The target was a UPF0149 family protein from Lamprocystis, possibly a single domain of it. The site was a mostly helical surface with a hydrophobic centre, acidic side chains around its rim and a loop along one side.

Target sequence: MHPHQSGDQNWNQIGQLLEISALSPTPSEAQGILCGLICGGEPHPERVWLNQLLQTPQADPDQTPVLDVAQGSGLIDPRFAAARDGLHALAQRTLDEIQGPDIGFTLLLPADDRPLVERATALYDWIRGFLFALGVLGVSAPDLSAQGREVLSDFATLTRMDLDALSEGEEDEAALAELIEFVWVAAMLIHDERGLPRQEAR

The starting binder, a 114-residue nanobody: QVQLVESGGGLVQAGGSLRLSCAASGSIADALMLGWYRQAPGKQRELVAAIISGGKPRYADSVKGRFTLSRDNAKNTVYLQMNSLKPEDTAVYYCNVRLRISYWGQGTQVTVSS

The predicted pose of the binder on its target:
């Protein structure tokens, strides 16, 4: 018999794994970047993502090549190996949810019992990571349909909204739930336009 | 602003079929998502089938191969063909159309008897 693990533990566990990252992203921002790579058509999204999160800082970026931690090259540090393994699991789950035949995927956000402002801030972190990844891939408004351009505009608008105006009421809880659904649906639209299908393994 | 009216629910024997319709009072051609949710008594509402803007229909695992989602933009109507119905498909089915915000129907009851 296998006990059912709570999804709420993933936020804290991913946060702990990310502590060694020089980028210091939040868990939501990290998944947002991954999703932007996947939806924007990066051929090797997990590898690119892990290299960005786990590479060591360079002393001279013009002279020192970036270590490819995602491939296991470079120094073997147990903390980096543990982070790589845990982040790999998140990346595979995320990829399966986006590219698989099932509907929707789960945004990595704080638990539902956390304050509304904290959860809304995490949603903004996710969106910011997503847009950052699209920018790195060179995906911009001319590359998209009218609906895709509207999505990019809406995401940019959401990241500029004043979260201090939110209240802890049922109306703002429902509004956040609607925004969360909008975000994952809109990300799936970008994937439909720009993403690459995952090659099925046998 | 947009009104959605579901129809086609009812009582059916296990193994039977139903076709749900959702007529919209306005254009659904530009919807970001359109599809069907269901809610069984004592359970949370779940997404059953959806078309996300221009994409192929997607289905929950529990209904794959049995349900078919389609749309008719000229009639502003979304359809759910439900075949090989099982008692666990018993629920209130809600049409959902997401333009900038989500619009919901009032639901149609589907009851599948043994």
């Amino acid at each position: 018999m296998h006990p059912h693990q709570s999804g709420d533990q993933n936020w804290n566990q991913i946060g702990q794994l990310l502590e060694i990252s020089a980028l210091s992203p939040t868990p939501s921002e990290a998944q947002g970047i991954l999703c932007g790579l996947i939806c924007g058509g990066e051929p090797h999204p997990e590898r690119v993502w892990l290299n960005q999160l786990l590479q060591t800082p360079q002393a001279d970026p013009d002279q020192t090549p970036v270590l490819d931690v995602a491939q296991g090259s470079g120094l073997i540090d147990p903390r980096f190996a543990a982070a790589r393994d845990g982040l790999h699991a998140l990346a595979q789950r995320t990829l399966d949810e986006i590219q698989g035949p099932d509907i929707g995927f789960t945004l990595l956000l704080p638990a539902d019992d956390r304050p509304l402002v904290e959860r809304a801030t995490a949603l903004y972190d996710w969106i910011r990571g997503f847009l950052f990844a699209l920018g790195v891939l060179g995906v911009s408004a001319p590359d998209l349909s009218a609906q895709g351009r509207e999505v990019l505009s809406d995401f940019a608008t959401l990241t500029r909204m004043d979260l201090d105006a939110l209240s802890e009421g049922e109306e703002d809880e429902a509004a956040l739930a609607e925004l969360i659904e909008f975000v994952w649906v809109a990300a799936m639209l970008i994937h439909d336009e720009r993403g690459l299908p995952r090659q099925e393994a046998r | 602003q947009v009104q959605l009216v579901e129809s086609g629910g009812g009582l059916v024997q296990a193994g039977g079929s139903l076709r749900l319709s959702c007529a919209a009072s306005g254009s659904i051609a530009d919807a970001l998502m359109l599809g069907w949710y269901r809610q069984a008594p004592g359970k949370q509402r779940e997404l059953v089938a959806a078309i996300i803007s221009g994409g192929k229909p997607r289905y929950a695992d529990s209904v794959k191969g049995r349900f078919t989602l389609s749309r008719d933009n000229a009639k502003n109507t979304v359809y759910l063909q439900m075949n090989s119905l099982k008692p666990e498909d018993t629920a209130v089915y809600y049409c959902n159309v997401r333009l900038r915000i989500s619009y919901w129907g009032q639901g149609t009851q589907v009851t599948v008897s043994s």

Residues were numbered sequentially along each chain, not by an antibody scheme. Nothing was measured in the lab: all structures and effects on binding were computed.

At the start, binder L32, M33, L47 and I52 covered target I103, F182, W184, V185, M188 and L189. Binder R58 hydrogen-bonded to the backbone of target I98, G100 and D102, while binder R98 and R100 formed salt bridges with target E178 and D154, respectively.

Following G54D/R98Y, the first candidate was predicted to bind far more weakly, and was dropped. Binder R98, in CDR3, had paired with target E178 and lain against F182, while binder G54, in CDR2, had grazed target D192. The candidate had no reliable pose. Losing a positive charge and adding a negative one both plausibly suited this acidic rim poorly, but the effects could not be separated.

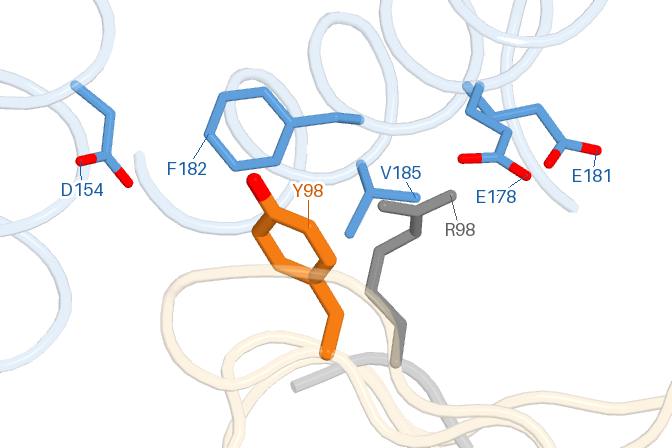
Binder R98Y with target D154, E178, E181, F182 and V185; close-ups show the old side chain in gray, the new in orange and target residues in blue. These views use one predicted model apiece and draw its polar contacts as dashes; the description keeps to bonds found in a majority of the models.

What L99R did to predicted binding, relative to the starting design, was improve it, and the change was kept. In CDR3, L99 had made no lasting contact, and R99 only brushed target F182. Elsewhere, binder A50 settled against target I103 and binder R98 against target V185. Added positive charge near an acidic surface may have helped, though the direct contact explained little.

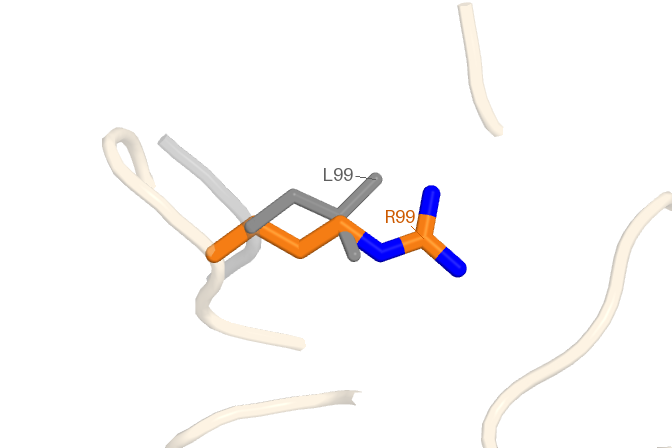
Binder L99R, with no target residue close enough to be drawn.

With L32I in CDR1, predicted affinity held steady, and the change was not kept. Leucine had rested on target F182 and L189; isoleucine did the same and added V185, while binder I52 gained contact with target L189. This hydrophobic patch apparently accepted either aliphatic shape.

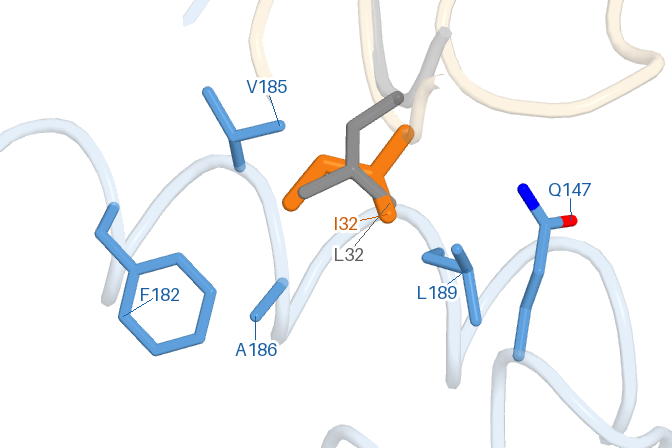
Binder L32I with target Q147, F182, V185, A186 and L189.

Following D30Y/R58K, the binder was predicted to bind more weakly than the best design so far. Binder position 30 retained its backbone hydrogen bond to target Q147. In CDR2, however, R58 had bonded to the backbone of target I98, G100 and D102, whereas K58 bonded only to G100, though it still lay along the loop. Lysine lacks arginine's broad array of hydrogen-bond donors, a likely but unisolated cause. Neither change was kept.

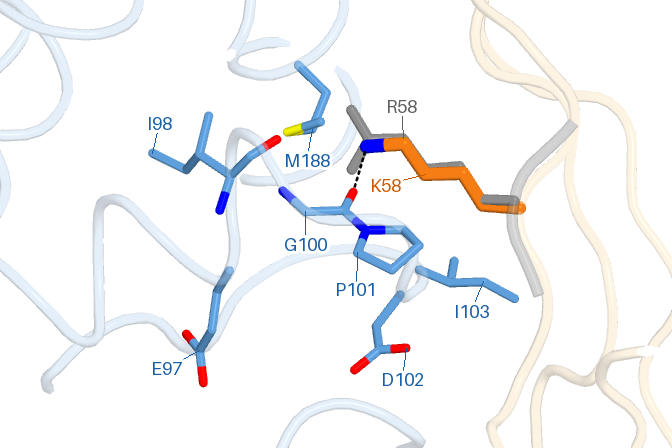
Binder R58K with target I98, G100, P101, D102 and I103.

The D30T/G55R/Y59R/S102E candidate sharply reduced predicted binding and was discarded. Binder D30 had bonded to target Q147 through its backbone, G55 had no steady partner, Y59 had skimmed the target loop, and S102 had just reached target E178. No dependable pose remained. Glutamate beside E178 could have been repelled, but any of the changes might have contributed.

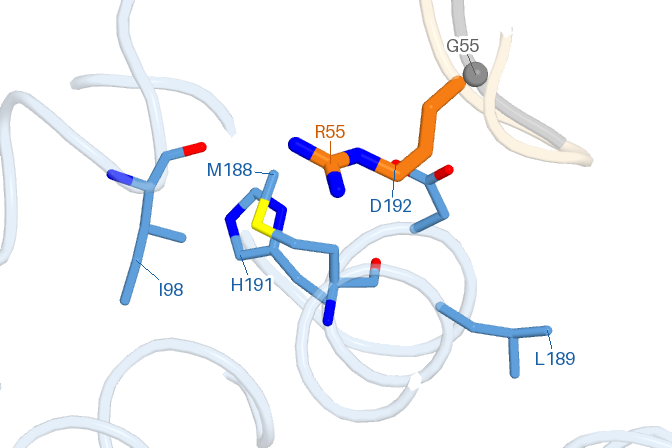
Binder G55R, laid onto the earlier design's pose, with target I98, M188, L189, H191 and D192.

Through S102K in CDR3, the binder's predicted affinity stayed about level. Serine had hardly reached target E178, whereas lysine formed salt bridges with E178 and E181. Exposed ion pairs often gain little once the cost of displacing water is paid, which may explain the result. The change was left out.

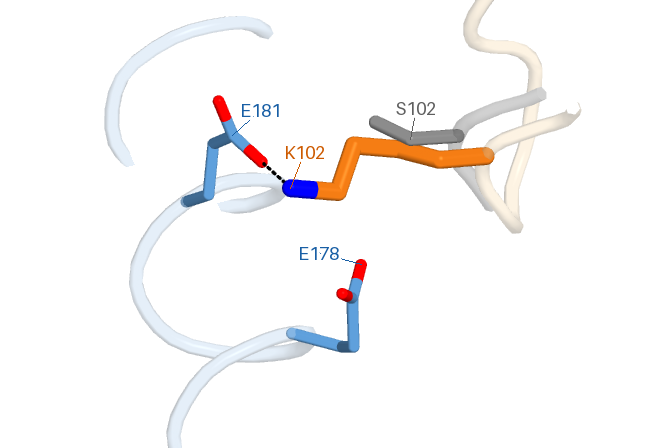
Binder S102K with target E178 and E181.

Following D30G/L32I/G55D/Y59F, the binder was expected to bind about as strongly as before, and none of these was carried forward. Binder G30 kept the backbone bond to target Q147, and I32 added target V185 and A186 to its contacts. Binder D55 found no partner, and F59 skimmed the target loop as tyrosine had. Binder A31 gained a backbone bond to target Q147, and binder S53 leaned on target L189, without net benefit.

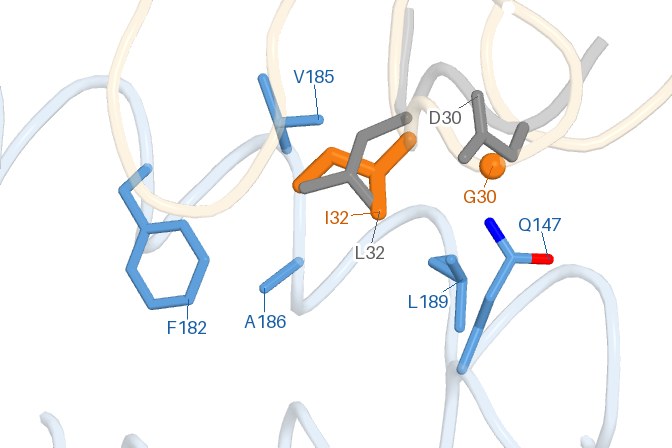
Binder L32I and D30G with target Q147, F182, V185, A186 and L189.

What S53G/G55S did to predicted binding was improve it greatly, giving a new best design so far. Binder position 53 touched target L189 and D192 only lightly before and after, while S55 came just within reach of D192. Between them, binder G54 gained a backbone hydrogen bond to that aspartate. Moving the glycine may have let CDR2 turn its backbone toward the carboxylate, although neither change was tested alone.

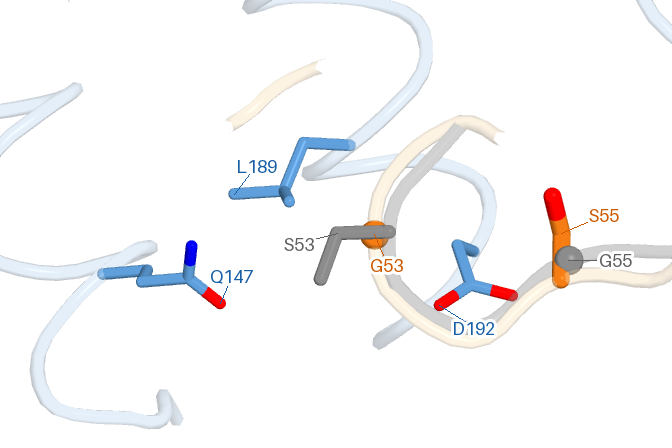
Binder S53G and G55S with target Q147, L189 and D192.

With L32F/R58G, predicted affinity fell steeply, and the candidate was rejected. Binder F32 spread beyond target F182 and L189 to Q147, E150 and V151, but G58 lost arginine's hydrogen bonds to the target loop. Binder R98 also came off target F182. New polar links, from binder K56 to target E200 and binder S102 to target E178, did not compensate. The lost loop anchor was a likely cause, though the bulkier ring may also have shifted the fit.

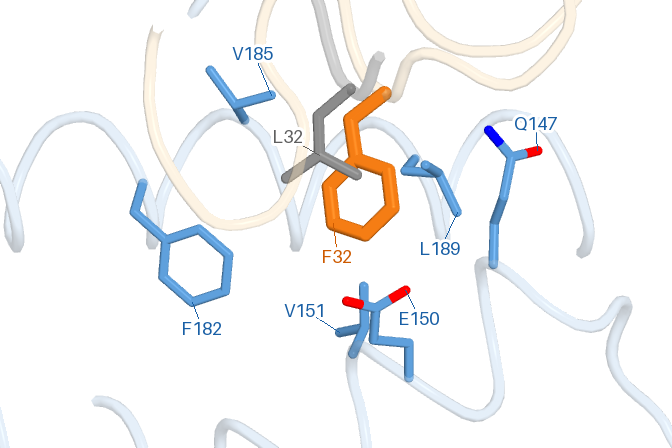
Binder L32F with target Q147, E150, V151, F182, V185 and L189.

Following Y59T in CDR2, predicted binding was much as before, and tyrosine was retained. Both side chains made only glancing contact with target P101, D102 and I103, suggesting that the aromatic ring contributed little.

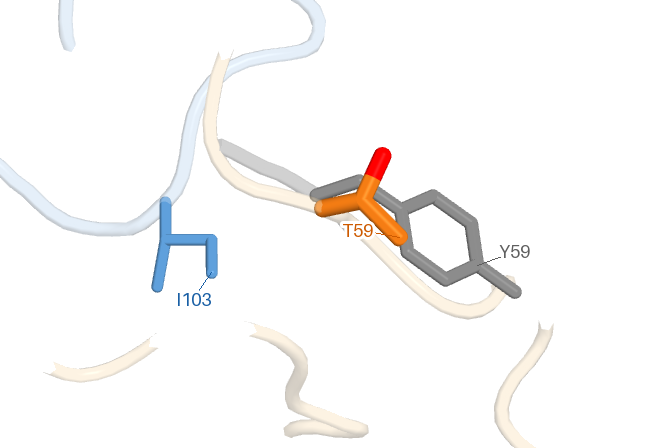
Binder Y59T with target I103.

The D30T/M33Q/S55H/R98H candidate weakened predicted binding severely and was set aside. Binder R98 had been bridging target E178 and E181 while lying across F182 and V185, a role that the shorter, mostly neutral histidine would struggle to fill. Binder M33Q put a polar group where methionine had covered target V185. Binder D30 and S55 had met target Q147 and D192, respectively. With no trustworthy pose, the loss could not be assigned to one change.

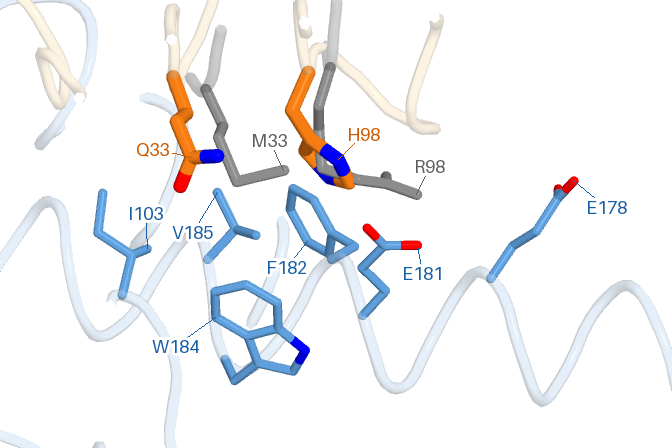
Binder R98H and M33Q with target I103, E178, E181, F182, W184 and V185.

Through G53W/S102H, predicted affinity dropped a long way, and neither change was kept. Binder G53 had sat lightly by target L189 and D192, and binder S102 by target E178 and E181. The candidate could not be placed with confidence. Tryptophan may have crowded the CDR2 turn, but an effect of the histidine could not be excluded.

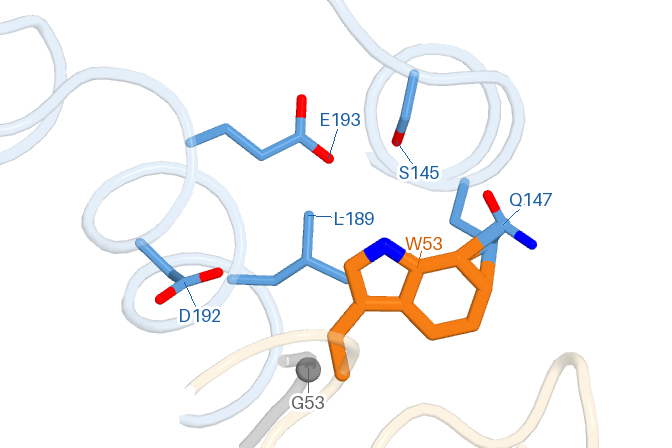
Binder G53W with target S145, Q147, L189, D192 and E193.

Following A29S/L32I/R100Y/I101L, the binder was predicted to bind more strongly, and this became the best design so far. In CDR3, R100 had formed a salt bridge with target D154; Y100 instead lay against D154, L158, L179 and F182. Binder I32 again added target V185 and A186, S29 came to brush target Q147, and L101 lost isoleucine's faint contact with target E178. Binder S55 gained a backbone bond to target D192, while binder D30 lost its bond to target Q147. Since L32I alone had been neutral earlier, tyrosine's hydrophobic coverage was a plausible, though unproven, source of the gain.

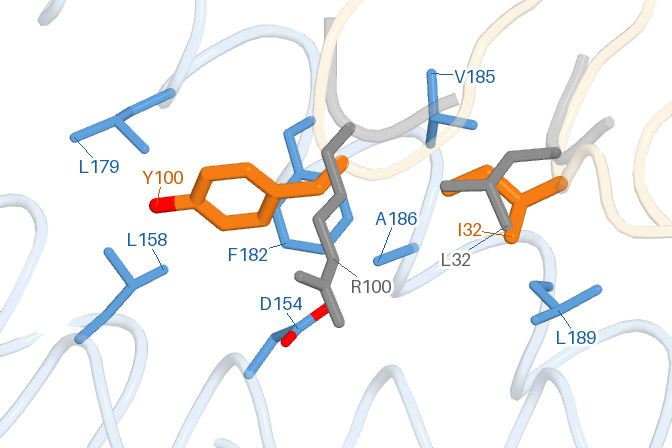
Binder L32I and R100Y with target D154, L158, L179, F182, V185, A186 and L189.

What R58T/Y100F did to predicted binding was reduce it markedly, so both changes were dropped. Binder T58 still touched target I103 but made none of arginine's hydrogen bonds to the loop. Binder F100 kept target D154, L158 and F182 but lost L179, and the bond from binder S55 to target D192 disappeared. The result fitted the earlier replacements of R58, although the missing tyrosine hydroxyl may also have mattered.

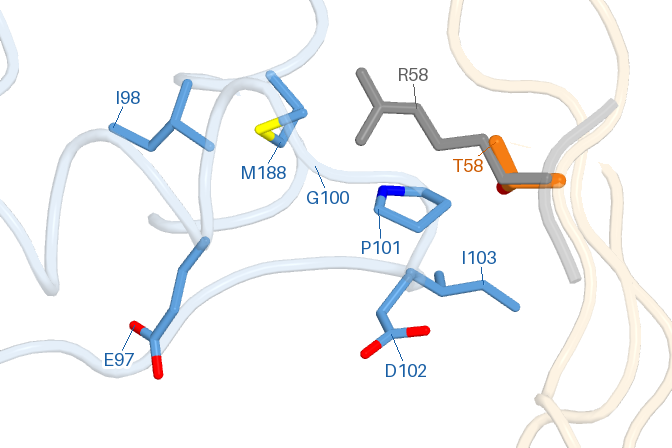
Binder R58T with target I98, G100, P101, D102 and I103.

With S55A/Y59P/R98A/R99F, predicted affinity fell heavily, and the candidate was not adopted. Binder S55 had bonded to target D192 through its backbone, while Y59 and R99 had been marginal contacts. Alanine at binder position 98 could not bridge target E178 and E181, and R99F removed another positive charge. Proline may also have distorted the strand after R58. No credible pose emerged to distinguish these explanations.

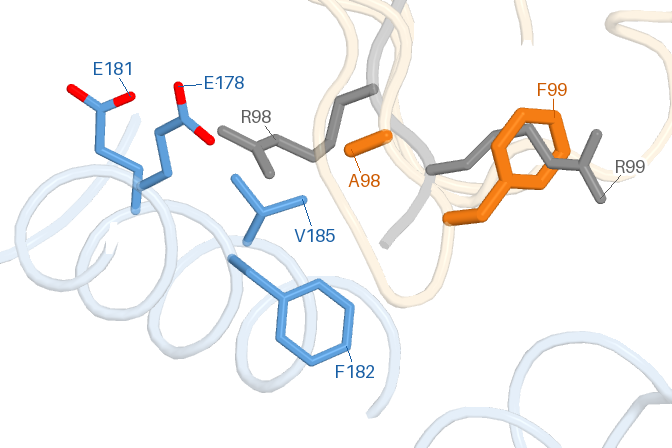
Binder R98A and R99F with target E178, E181, F182 and V185.

The best design overall carried A29S/L32I/S53G/G55S/L99R/R100Y/I101L. It had a confidently modelled interface and was predicted to bind far more strongly than the starting nanobody.

Final sequence: QVQLVESGGGLVQAGGSLRLSCAASGSISDAIMLGWYRQAPGKQRELVAAIIGGSKPRYADSVKGRFTLSRDNAKNTVYLQMNSLKPEDTAVYYCNVRRYLSYWGQGTQVTVSS

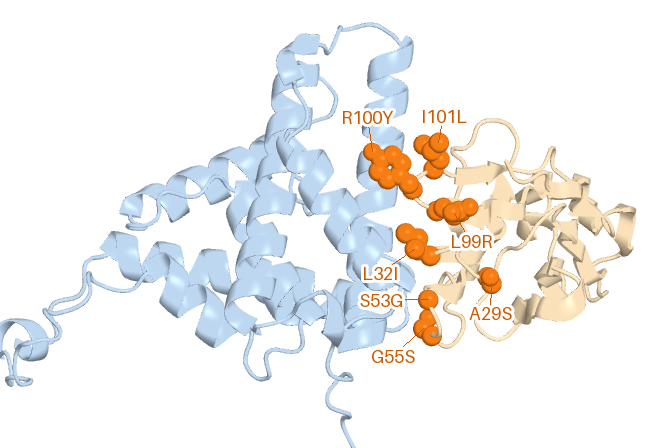
The final complex, with the target in pale blue, the binder in pale orange and side chains that differ from the start as orange spheres.

For this target, the predictions favored a hydrophobic centre held between arginine anchors. Binder R58 gripped the backbone of target I98, G100 and D102, and binder R98 paired with target E178 and E181. Every candidate replacing either did worse, though always alongside other changes. Between them, binder M33, L47, A50, I52 and leucine or isoleucine at 32 covered target I103 and the helical face from F182 to L189. The favored design added tyrosine at binder position 100 over target L158, L179 and F182, small residues at 53 to 55 presenting backbone to target D192, and arginine at 99. Framework Y37 and K64 supplied polar links to target E181 and D102, respectively.

The predictions argued against losing either anchor and, less certainly, against bulk at binder position 53, a polar residue at 33, or acids at 54 and 102 beside the target's carboxylates. Extra salt bridges from binder position 102 offered no clear gain.